# Side-chain changes in a minibinder for a bacterial methyltransferase domain protein

The target is a methyltransferase domain-containing protein from a Saprospiraceae bacterium, possibly represented here by a single domain.

Target sequence: MIGSKVTWWDRLLSHFKEVHLTTVEGSPNPTLQVSLVQNRFQLSTENAIYSFDDLYLNFGLAFKQLKLPPNDSKFLLLGLGLGSVPFILEREHDAHYHTTAVEVDEAVIMLAARFTFPRLTQRIEVIHADAEIFVKTNEGQYDLIVVDLFLDDIVPPYFETQVGMLRLKKLLSSEGLLLINRLYRNGSDKKRTTAFYENIFCKVFSNARFLDVGGNWILVAGNGVSDSVLR

Starting sequence of the 81-residue binder: MRRLRRRFLRAFGIRSSFRRRRFRSSRRMRRRLREFFPEFEEIEEEESDDGLKLFLGFGPNYVLFILESPDGEVKFNVFNR

Co-folded model of the target and the binder:
């Protein structure tokens, strides 16, 4: 049952094993699972963890190494998941932005609204839309853009192209910071991510860098990248 | 409640007037909300003269606001109370 209350016993047990809470069908995502692990909500597919509260270490570790934009900055989040990115930003960094999150899967949005948004004090404008369509038709300027886009463990092709990267560059403000989550788990992931970084990302962004966050790289670029960003 | 609705609409720059639906609300959205939020105490639906639909789901400590535009774009926000 999707709406079952999380009991005290579920929370206690979650420190010893993964406690299943719900399974839903996504569109376009395959089967989505929400579980409780170490008293944190985890959203996953068969091959990927999409979200894990403050233990979503991909961005948890990345944000600790970065000089983040000041509060009230404009933030574009492509790929909402269960909302771990805004959760980490608010909980661990006291970062409150004018956030627009774009998510193609209505089920994912509903799960984030159920399990994460009630625990936030900031407001997040969530737009149910395809990220490629949104960035092609949006004329905004953003001080932070986070790209956390996977269908299972596959990155949508547009966001692996030079055209896609040039479009994101146009959406960055004069001090804008861009972060892109890439898989770096096995030989295949490493080859694909390294090739994308070297052949496309670095060609579009002269100040491109990456952070190795264990199983993932967070690619970093943008007009606001400073010497302090990667220390 | 009126204060929260006003804050939500202002945040998205919307000045349309909304009225409660009397009959035959959007069955799809209500079904989805009941599916994902069985603990909602109440679900309200309003529609503006220009075709925007506003859904309010009342949880124990929060209110979910959903704005559906005529072109199918949907915006979500949650306010704690």
């Amino acid at each position: 049952m999707i709406g079952s209350k999380v009991t005290w016993w579920d929370r206690l047990l979650s420190h010893f094993k993964e406690v299943h809470l719900t399974t839903v069908e996504g569109s376009p995502n395959p089967t989505l699972q929400v579980s409780l692990v170490q008293n944190r909500f985890q959203l996953s597919t068969e091959n990927a963890i999409y979200s894990f509260d403050d233990l979503y270490l991909n961005f948890g570790l990345a944000f600790k190494q970065l000089k983040l934009p000041p509060n009230d900055s404009k933030f574009l989040l492509l790929g909402l998941g269960l909302g771990s990115v805004p959760f980490i930003l608010e909980r661990e960094h006291d970062a409150h932005y004018h956030t627009t999150a774009v998510e193609v899967d209505e089920a994912v949005i509903m799960l984030a609204a159920r399990f994460t948004f009630p625990r936030l004090t900031q407001r997040i404008e969530v737009i149910h839309a395809d990220a490629e369509i949104f960035v092609k038709t949006n004329e905004g300027q953003y001080d932070l853009i986070v790209v956390d886009l996977f269908l299972d463990d596959i990155v949508p092709p547009y966001f692996e192209t030079q055209v896609g990267m040039l479009r994101l560059k146009k959406l960055l403000s004069s001090e804008g910071l861009l972060l892109i989550n890439r898989l770096y788990r096995n030989g295949s992931d490493k080859k694909r991510t390294t090739a994308f970084y070297e052949n496309i990302f670095c060609k579009v962004f002269s100040n491109a860098r990456f952070l190795d966050v264990g199983g993932n790289w967070i690619l970093v670029a943008g007009n606001g990248v400073s010497d302090s960003v990667l220390r | 409640m009126r204060r929260l609705r006003r804050r939500f609409l202002r945040a998205f720059g919307i000045r349309s007037s909304f009225r409660r639906r009397r009959f035959r609300s959007s069955r799809r959205m209500r079904r989805r909300l009941r599916e994902f939020f069985p603990e909602f105490e109440e679900i309200e639906e309003e529609e503006s003269d220009d075709g925007l639909k506003l859904f309010l789901g009342f949880g124990p400590n929060y209110v979910l606001f959903i704005l559906e535009s005529p072109d199918g774009e949907v915006k979500f926000n949650v306010f704690n109370r």

The target's site combines a helical face, including Glu106, Met110 and Arg114, with a strand running from Glu125 to His128 and the loop before it. The binder meets it mainly with its second helix, the following loop and its fifth strand.

All structures and binding effects here are inferred by computation, not observed. Each trial changes binder residues in the best design so far, called the reference.

## Val74 to Ile

Val74, in the fifth strand, packs against the target's His128 and shares a backbone hydrogen bond with it. With Ile here, affinity will probably stay put. The packing fades but the hydrogen bond remains, suggesting that the backbone matters more than the side chain.

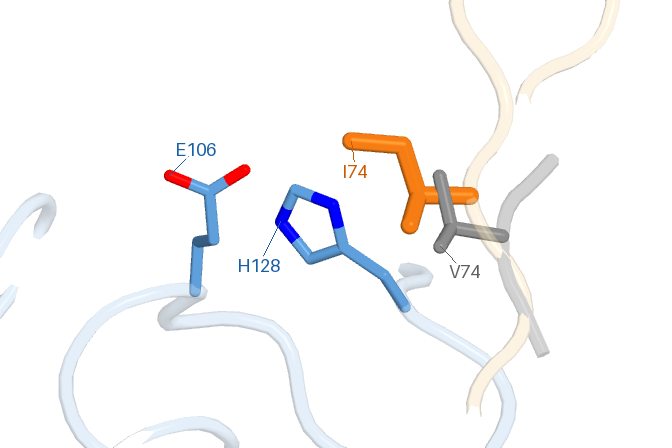
Val74 to Ile with target Glu106 and His128, showing the old side chain in gray, the new in orange and target residues in blue. Each close-up shows one of several predicted models, with close polar atoms joined by dashes; the text follows the consensus of the predictions, so the two can differ.

## Arg32 to Gln and Phe79 to Tyr

Arg32, in the second helix, forms a salt bridge with the target's Glu106; Phe79, in the fifth strand, packs on target Arg123. According to the structural model, the pair decreases binding. No reliable placement emerges. Losing the charge is a plausible cause, but the two effects cannot be separated.

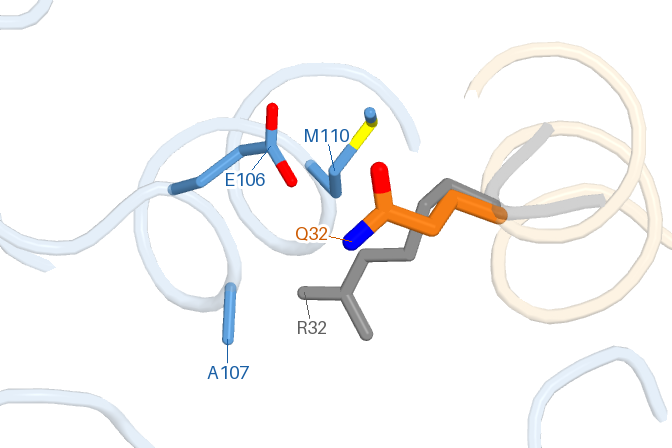
Arg32 to Gln, overlaid on the earlier design's pose, with target Glu106, Ala107 and Met110.

## Phe36 to Tyr and Lys75 to Tyr

Phe36, in the second helix, nestles among the target's Ile2, Val24, Ala107, Met110 and Leu111. Lys75, in the fifth strand, pairs with target Glu125 and touches Ile127. These changes are expected to weaken the complex, and its geometry becomes uncertain. A hydroxyl in hydrophobic surroundings or the lost salt bridge could be responsible.

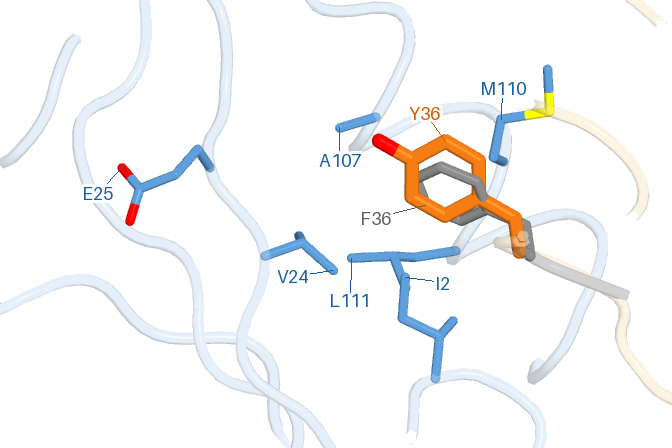
Phe36 to Tyr, overlaid on the earlier design's pose, with target Ile2, Val24, Ala107, Met110 and Leu111.

## Arg32 to Lys

This change alters the helical partner of the target's Glu106 while keeping its charge. Carrying Lys32, the binder forms a weaker predicted interaction than the reference, with no dependable pose. Charge alone seems insufficient: arginine's longer reach and broad guanidinium group may be needed.

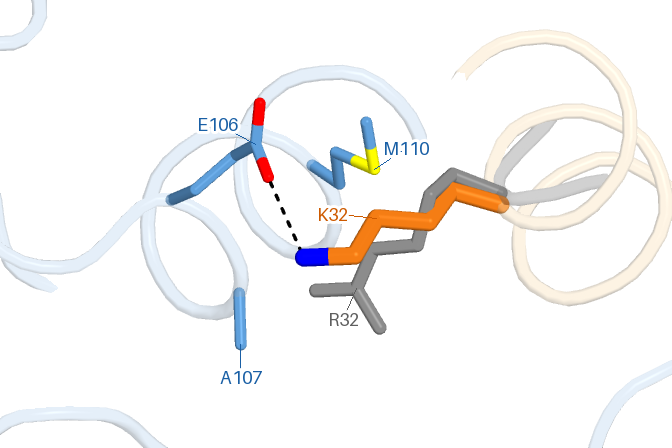
Arg32 to Lys with target Glu106, Ala107 and Met110.

## Phe12 to Arg and Phe36 to Trp

Phe12, in the first helix, rests against the target's Glu125, while Phe36 occupies the hydrophobic patch around target Met110. Per the model, the combination probably lowers affinity. The binder's position is unresolved; tryptophan may crowd the patch, although neither change is tested alone.

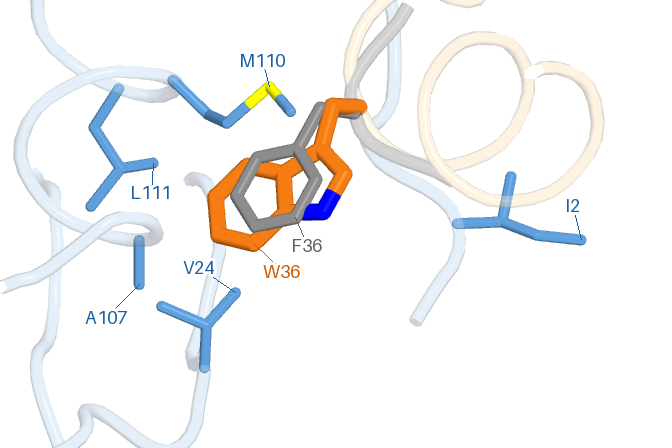
Phe36 to Trp with target Ile2, Val24, Ala107, Met110 and Leu111.

## Phe37 to Tyr

Phe37, in the loop after the second helix, lies across the target's Met110, Ala113 and Arg114. With Tyr here, affinity will probably decrease. The model finds no convincing arrangement, so there are no contacts to explain why.

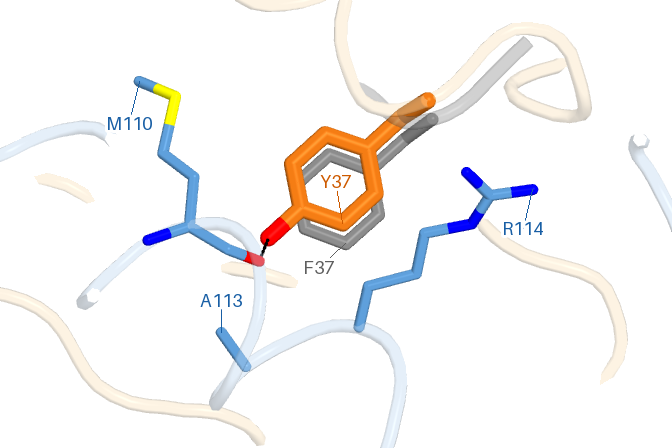
Phe37 to Tyr with target Met110, Ala113 and Arg114.

## Asn80 to Lys

Asn80, in the fifth strand, hydrogen-bonds to the target's backbone at Pro118 and Leu120. According to the structural model, Lys decreases binding, leaving the placement in doubt. A long, flexible amine probably cannot reproduce the bonds of a short amide.

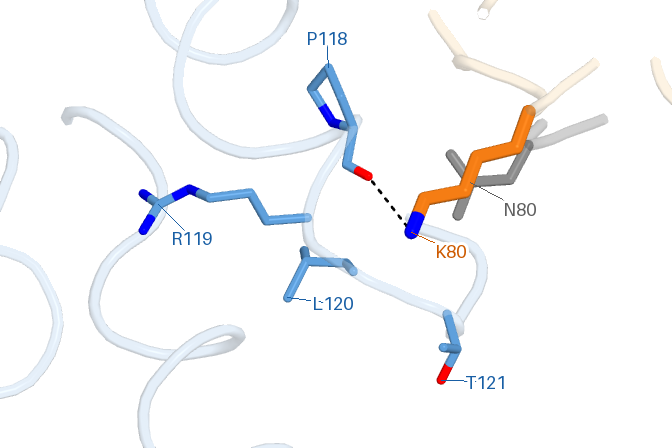
Asn80 to Lys with target Pro118, Arg119, Leu120 and Thr121.

## Phe36 to Leu

Besides filling the hydrophobic patch, Phe36 hydrogen-bonds through its backbone to the target's Arg114. Leu is expected to weaken the complex. No trustworthy pose results. Since leucine is also hydrophobic, the patch probably needs the size and flat shape of the phenyl ring.

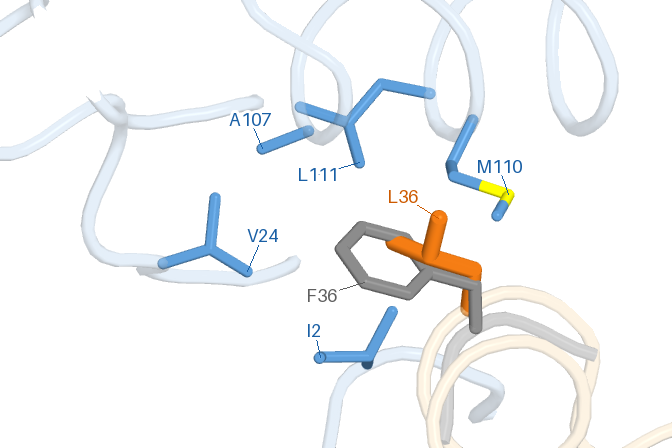
Phe36 to Leu, overlaid on the earlier design's pose, with target Ile2, Val24, Ala107, Met110 and Leu111.

## Phe37 to Asn

Here an amide replaces the ring covering the target's Met110, Ala113 and Arg114. Carrying Asn37, the binder is predicted to interact more weakly than the reference. Its docking is uncertain, plausibly because a small polar group cannot cover this surface.

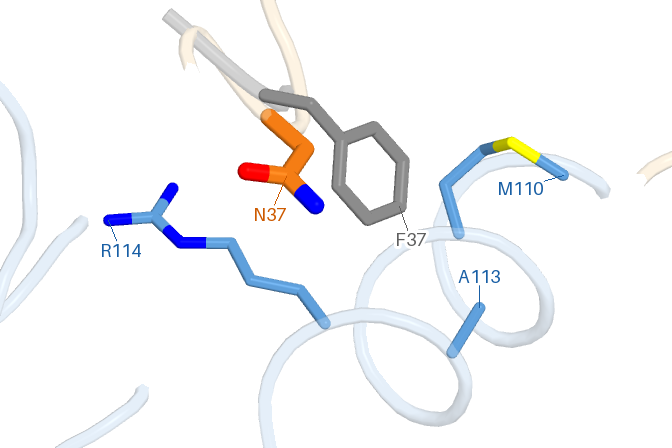
Phe37 to Asn with target Met110, Ala113 and Arg114.

## Asn77 to Gln

Asn77, in the fifth strand, only grazes the target's Arg123 and Ile124. Per the model, Gln probably boosts affinity, and this design becomes the reference. The longer side chain also brushes target Glu125. Extra reach may help, though such light contacts hardly explain the gain.

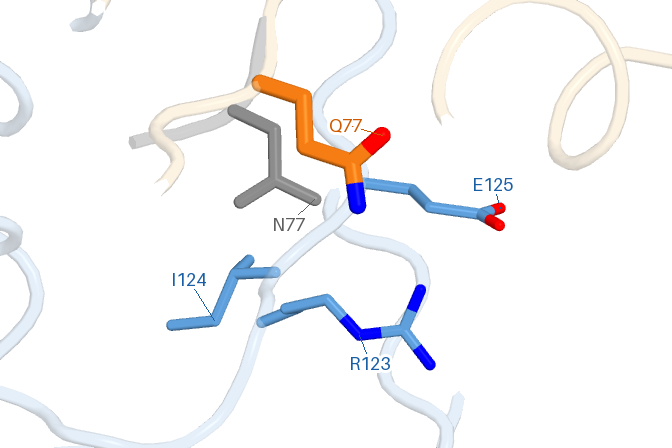
Asn77 to Gln with target Arg123, Ile124 and Glu125.

## Phe79 to Trp

Phe79 lays its ring against the target's Arg123. With Trp here, affinity will probably increase greatly, and the change is carried forward alongside Gln77.

Trp79 keeps the same partner. Its broader, electron-rich ring likely suits arginine's flat, positive end better. Meanwhile the target's Glu125 loses contact with binder Ala11 and gains packing and a salt bridge from binder Lys75, so a shift along the strand may contribute.

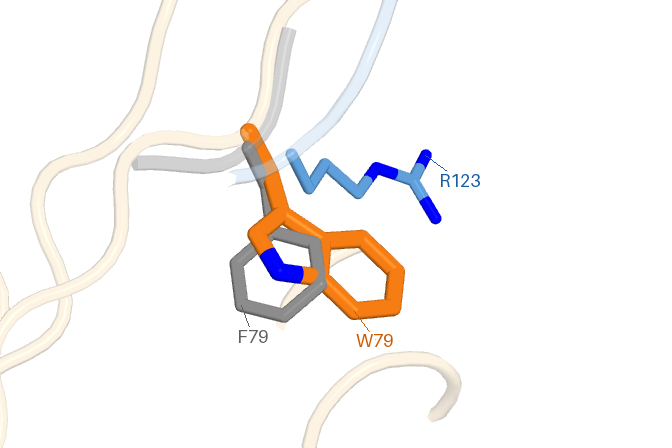
Phe79 to Trp with target Arg123.

## Val74 to Pro

In this reference, Val74 contributes a backbone hydrogen bond to the target's His128. According to the structural model, Pro leaves binding essentially unaffected, so Val stays.

The bond survives, presumably through the carbonyl, since proline has no backbone NH. Pro74 packs on His128 and binder Glu73 reaches target Ala129, but binder Lys75 loses its packing on target Glu125 and Ile127. These effects may cancel.

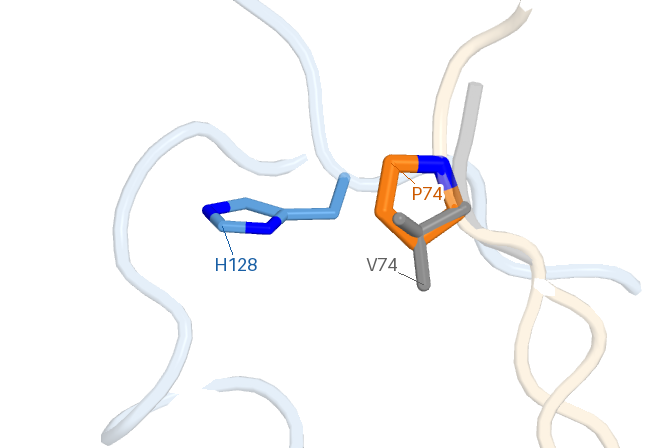
Val74 to Pro with target His128.

## Asn61 to Glu

Asn61 sits in a binder loop without lasting target contact. Glu is expected to leave the complex about as stable as before and is not retained. It finds no partner either, which probably explains the indifference.

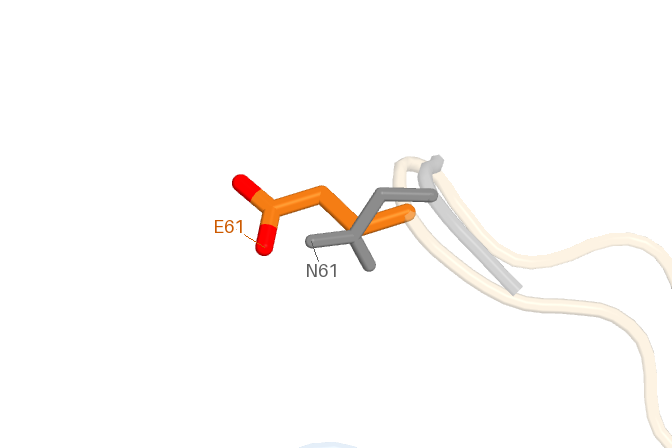
Asn61 to Glu, with no target residue near enough to draw.

## Glu41 to Asp

Glu41, in the second strand, has no persistent contact with the target. Carrying Asp41, the binder roughly matches the reference in predicted affinity, and Glu remains. The shorter acid likewise stays clear of the interface.

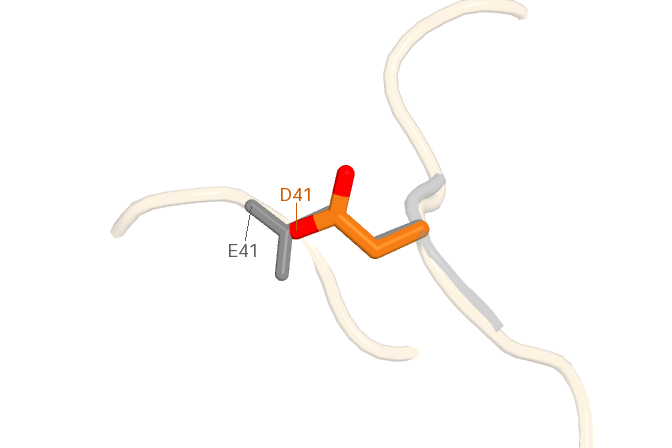
Glu41 to Asp, with no target residue near enough to draw.

## Phe12 to Lys and Glu73 to Gln

Phe12 packs on the target's Glu125, while Glu73, in the fifth strand, skims target Ile127. Per the model, the pair probably boosts affinity, and both changes join the reference.

Lys12 forms a salt bridge with Glu125, and Gln73 settles onto Ile127. Binder Gln77 also packs against target Ile124 and Glu125. A cation beside an acid and a neutral group beside a hydrophobic residue both make chemical sense, but neither can take sole credit.

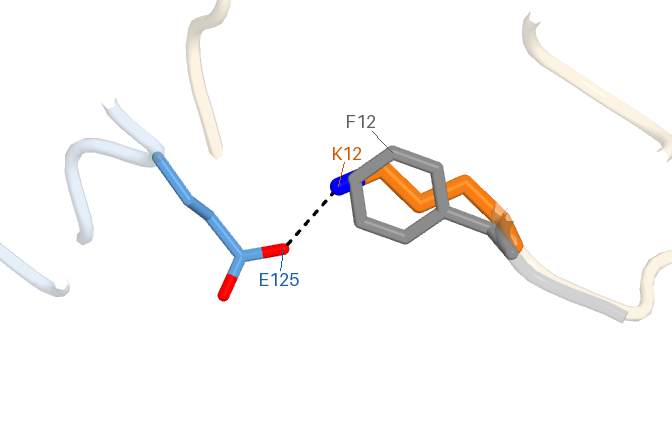
Phe12 to Lys with target Glu125.

## Leu64 to Phe and Gln73 to Leu

Leu64, in the fourth strand, lightly touches the target's Ala113; Gln73 rests on target Ile127. With both changes, affinity will probably stay about the same, so neither is kept.

Phe64 packs on target Met110 and Ala113, but Leu73 only brushes Ile127 and His128. Binder Pro38 and Glu39 lose their contacts with target Arg114, and binder Val78 leaves target Pro118. These losses may offset the added packing.

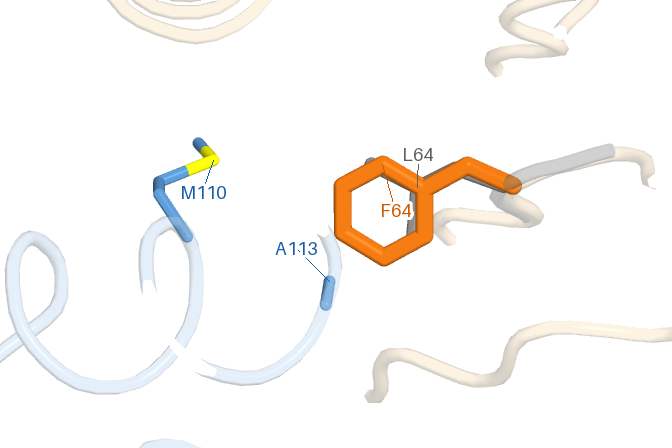
Leu64 to Phe with target Met110 and Ala113.

## Phe37 to Tyr with Lys12, Gln73, Gln77 and Trp79 present

Phe37 still covers the target's Met110, Ala113 and Arg114. According to the structural model, Tyr now leaves binding about level, and Phe is retained.

Tyr37 preserves the packing and adds a hydrogen bond to Met110's backbone, without evident benefit. The same change was unfavorable in the starting design; perhaps the improved contacts elsewhere now hold the binder in place.

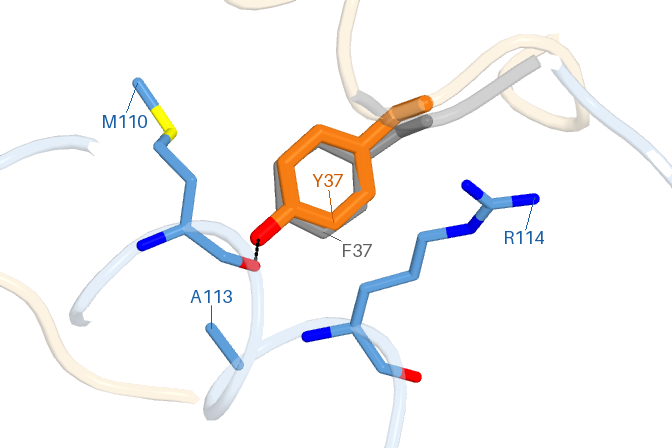
Phe37 to Tyr with target Met110, Ala113 and Arg114.

## Lys12 to Asp and Phe37 to Trp

Lys12 pairs with the target's Glu125, and Phe37 lies on the target helix. Together, these changes are expected to weaken the complex severely, so the reference stands.

Asp12 puts a negative charge beside Glu125, while Trp37 keeps target Ala113 and Arg114 but loses Met110. Binder Lys75 also leaves target Ile127, and binder Gln77 leaves target Arg123 and Ile124. Repulsion and poorer ring fit could both contribute.

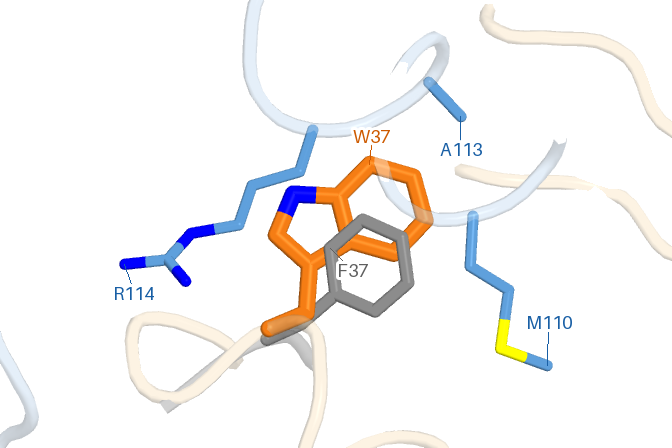
Phe37 to Trp with target Met110, Ala113 and Arg114.

## The resulting design

The best design carries Lys12, Gln73, Gln77 and Trp79. It is predicted to bind far better than the starting design, with a confidently modelled interface.

Final sequence: MRRLRRRFLRAKGIRSSFRRRRFRSSRRMRRRLREFFPEFEEIEEEESDDGLKLFLGFGPNYVLFILESPDGQVKFQVWNR

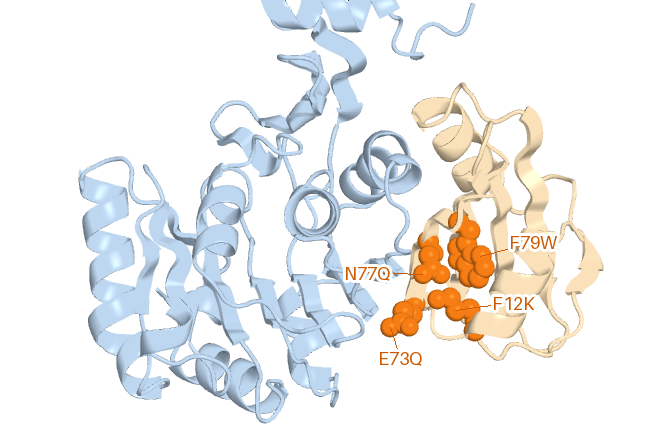
The final complex, with the target pale blue, the binder pale orange and side chains that differ from the start as orange spheres.

## What this target wants

On the target's helical face, the predictions favor phenylalanine at binder positions 36 and 37, packed around target Met110, and arginine at 32, which joins binder Arg28 in pairing with target Glu106. Tyrosine at 37 is tolerated only in the improved design.

Along the target's strand, they favor backbone pairing from binder positions 74 and 76 to target His128 and Val126, with considerable side-chain freedom at 74. The largest predicted gain comes from tryptophan at 79 against target Arg123. Glutamine suits 77, and asparagine at 80 bonds to the target's backbone. Lysine at 12, facing target Glu125, and glutamine at 73, on target Ile127, are favored as a pair.

The predictions argue against lysine at 32 or 80, leucine at 36 and asparagine at 37. Other aromatics at 36, an acid at 12 and tryptophan at 37 are also suspect, though each appears only alongside another change.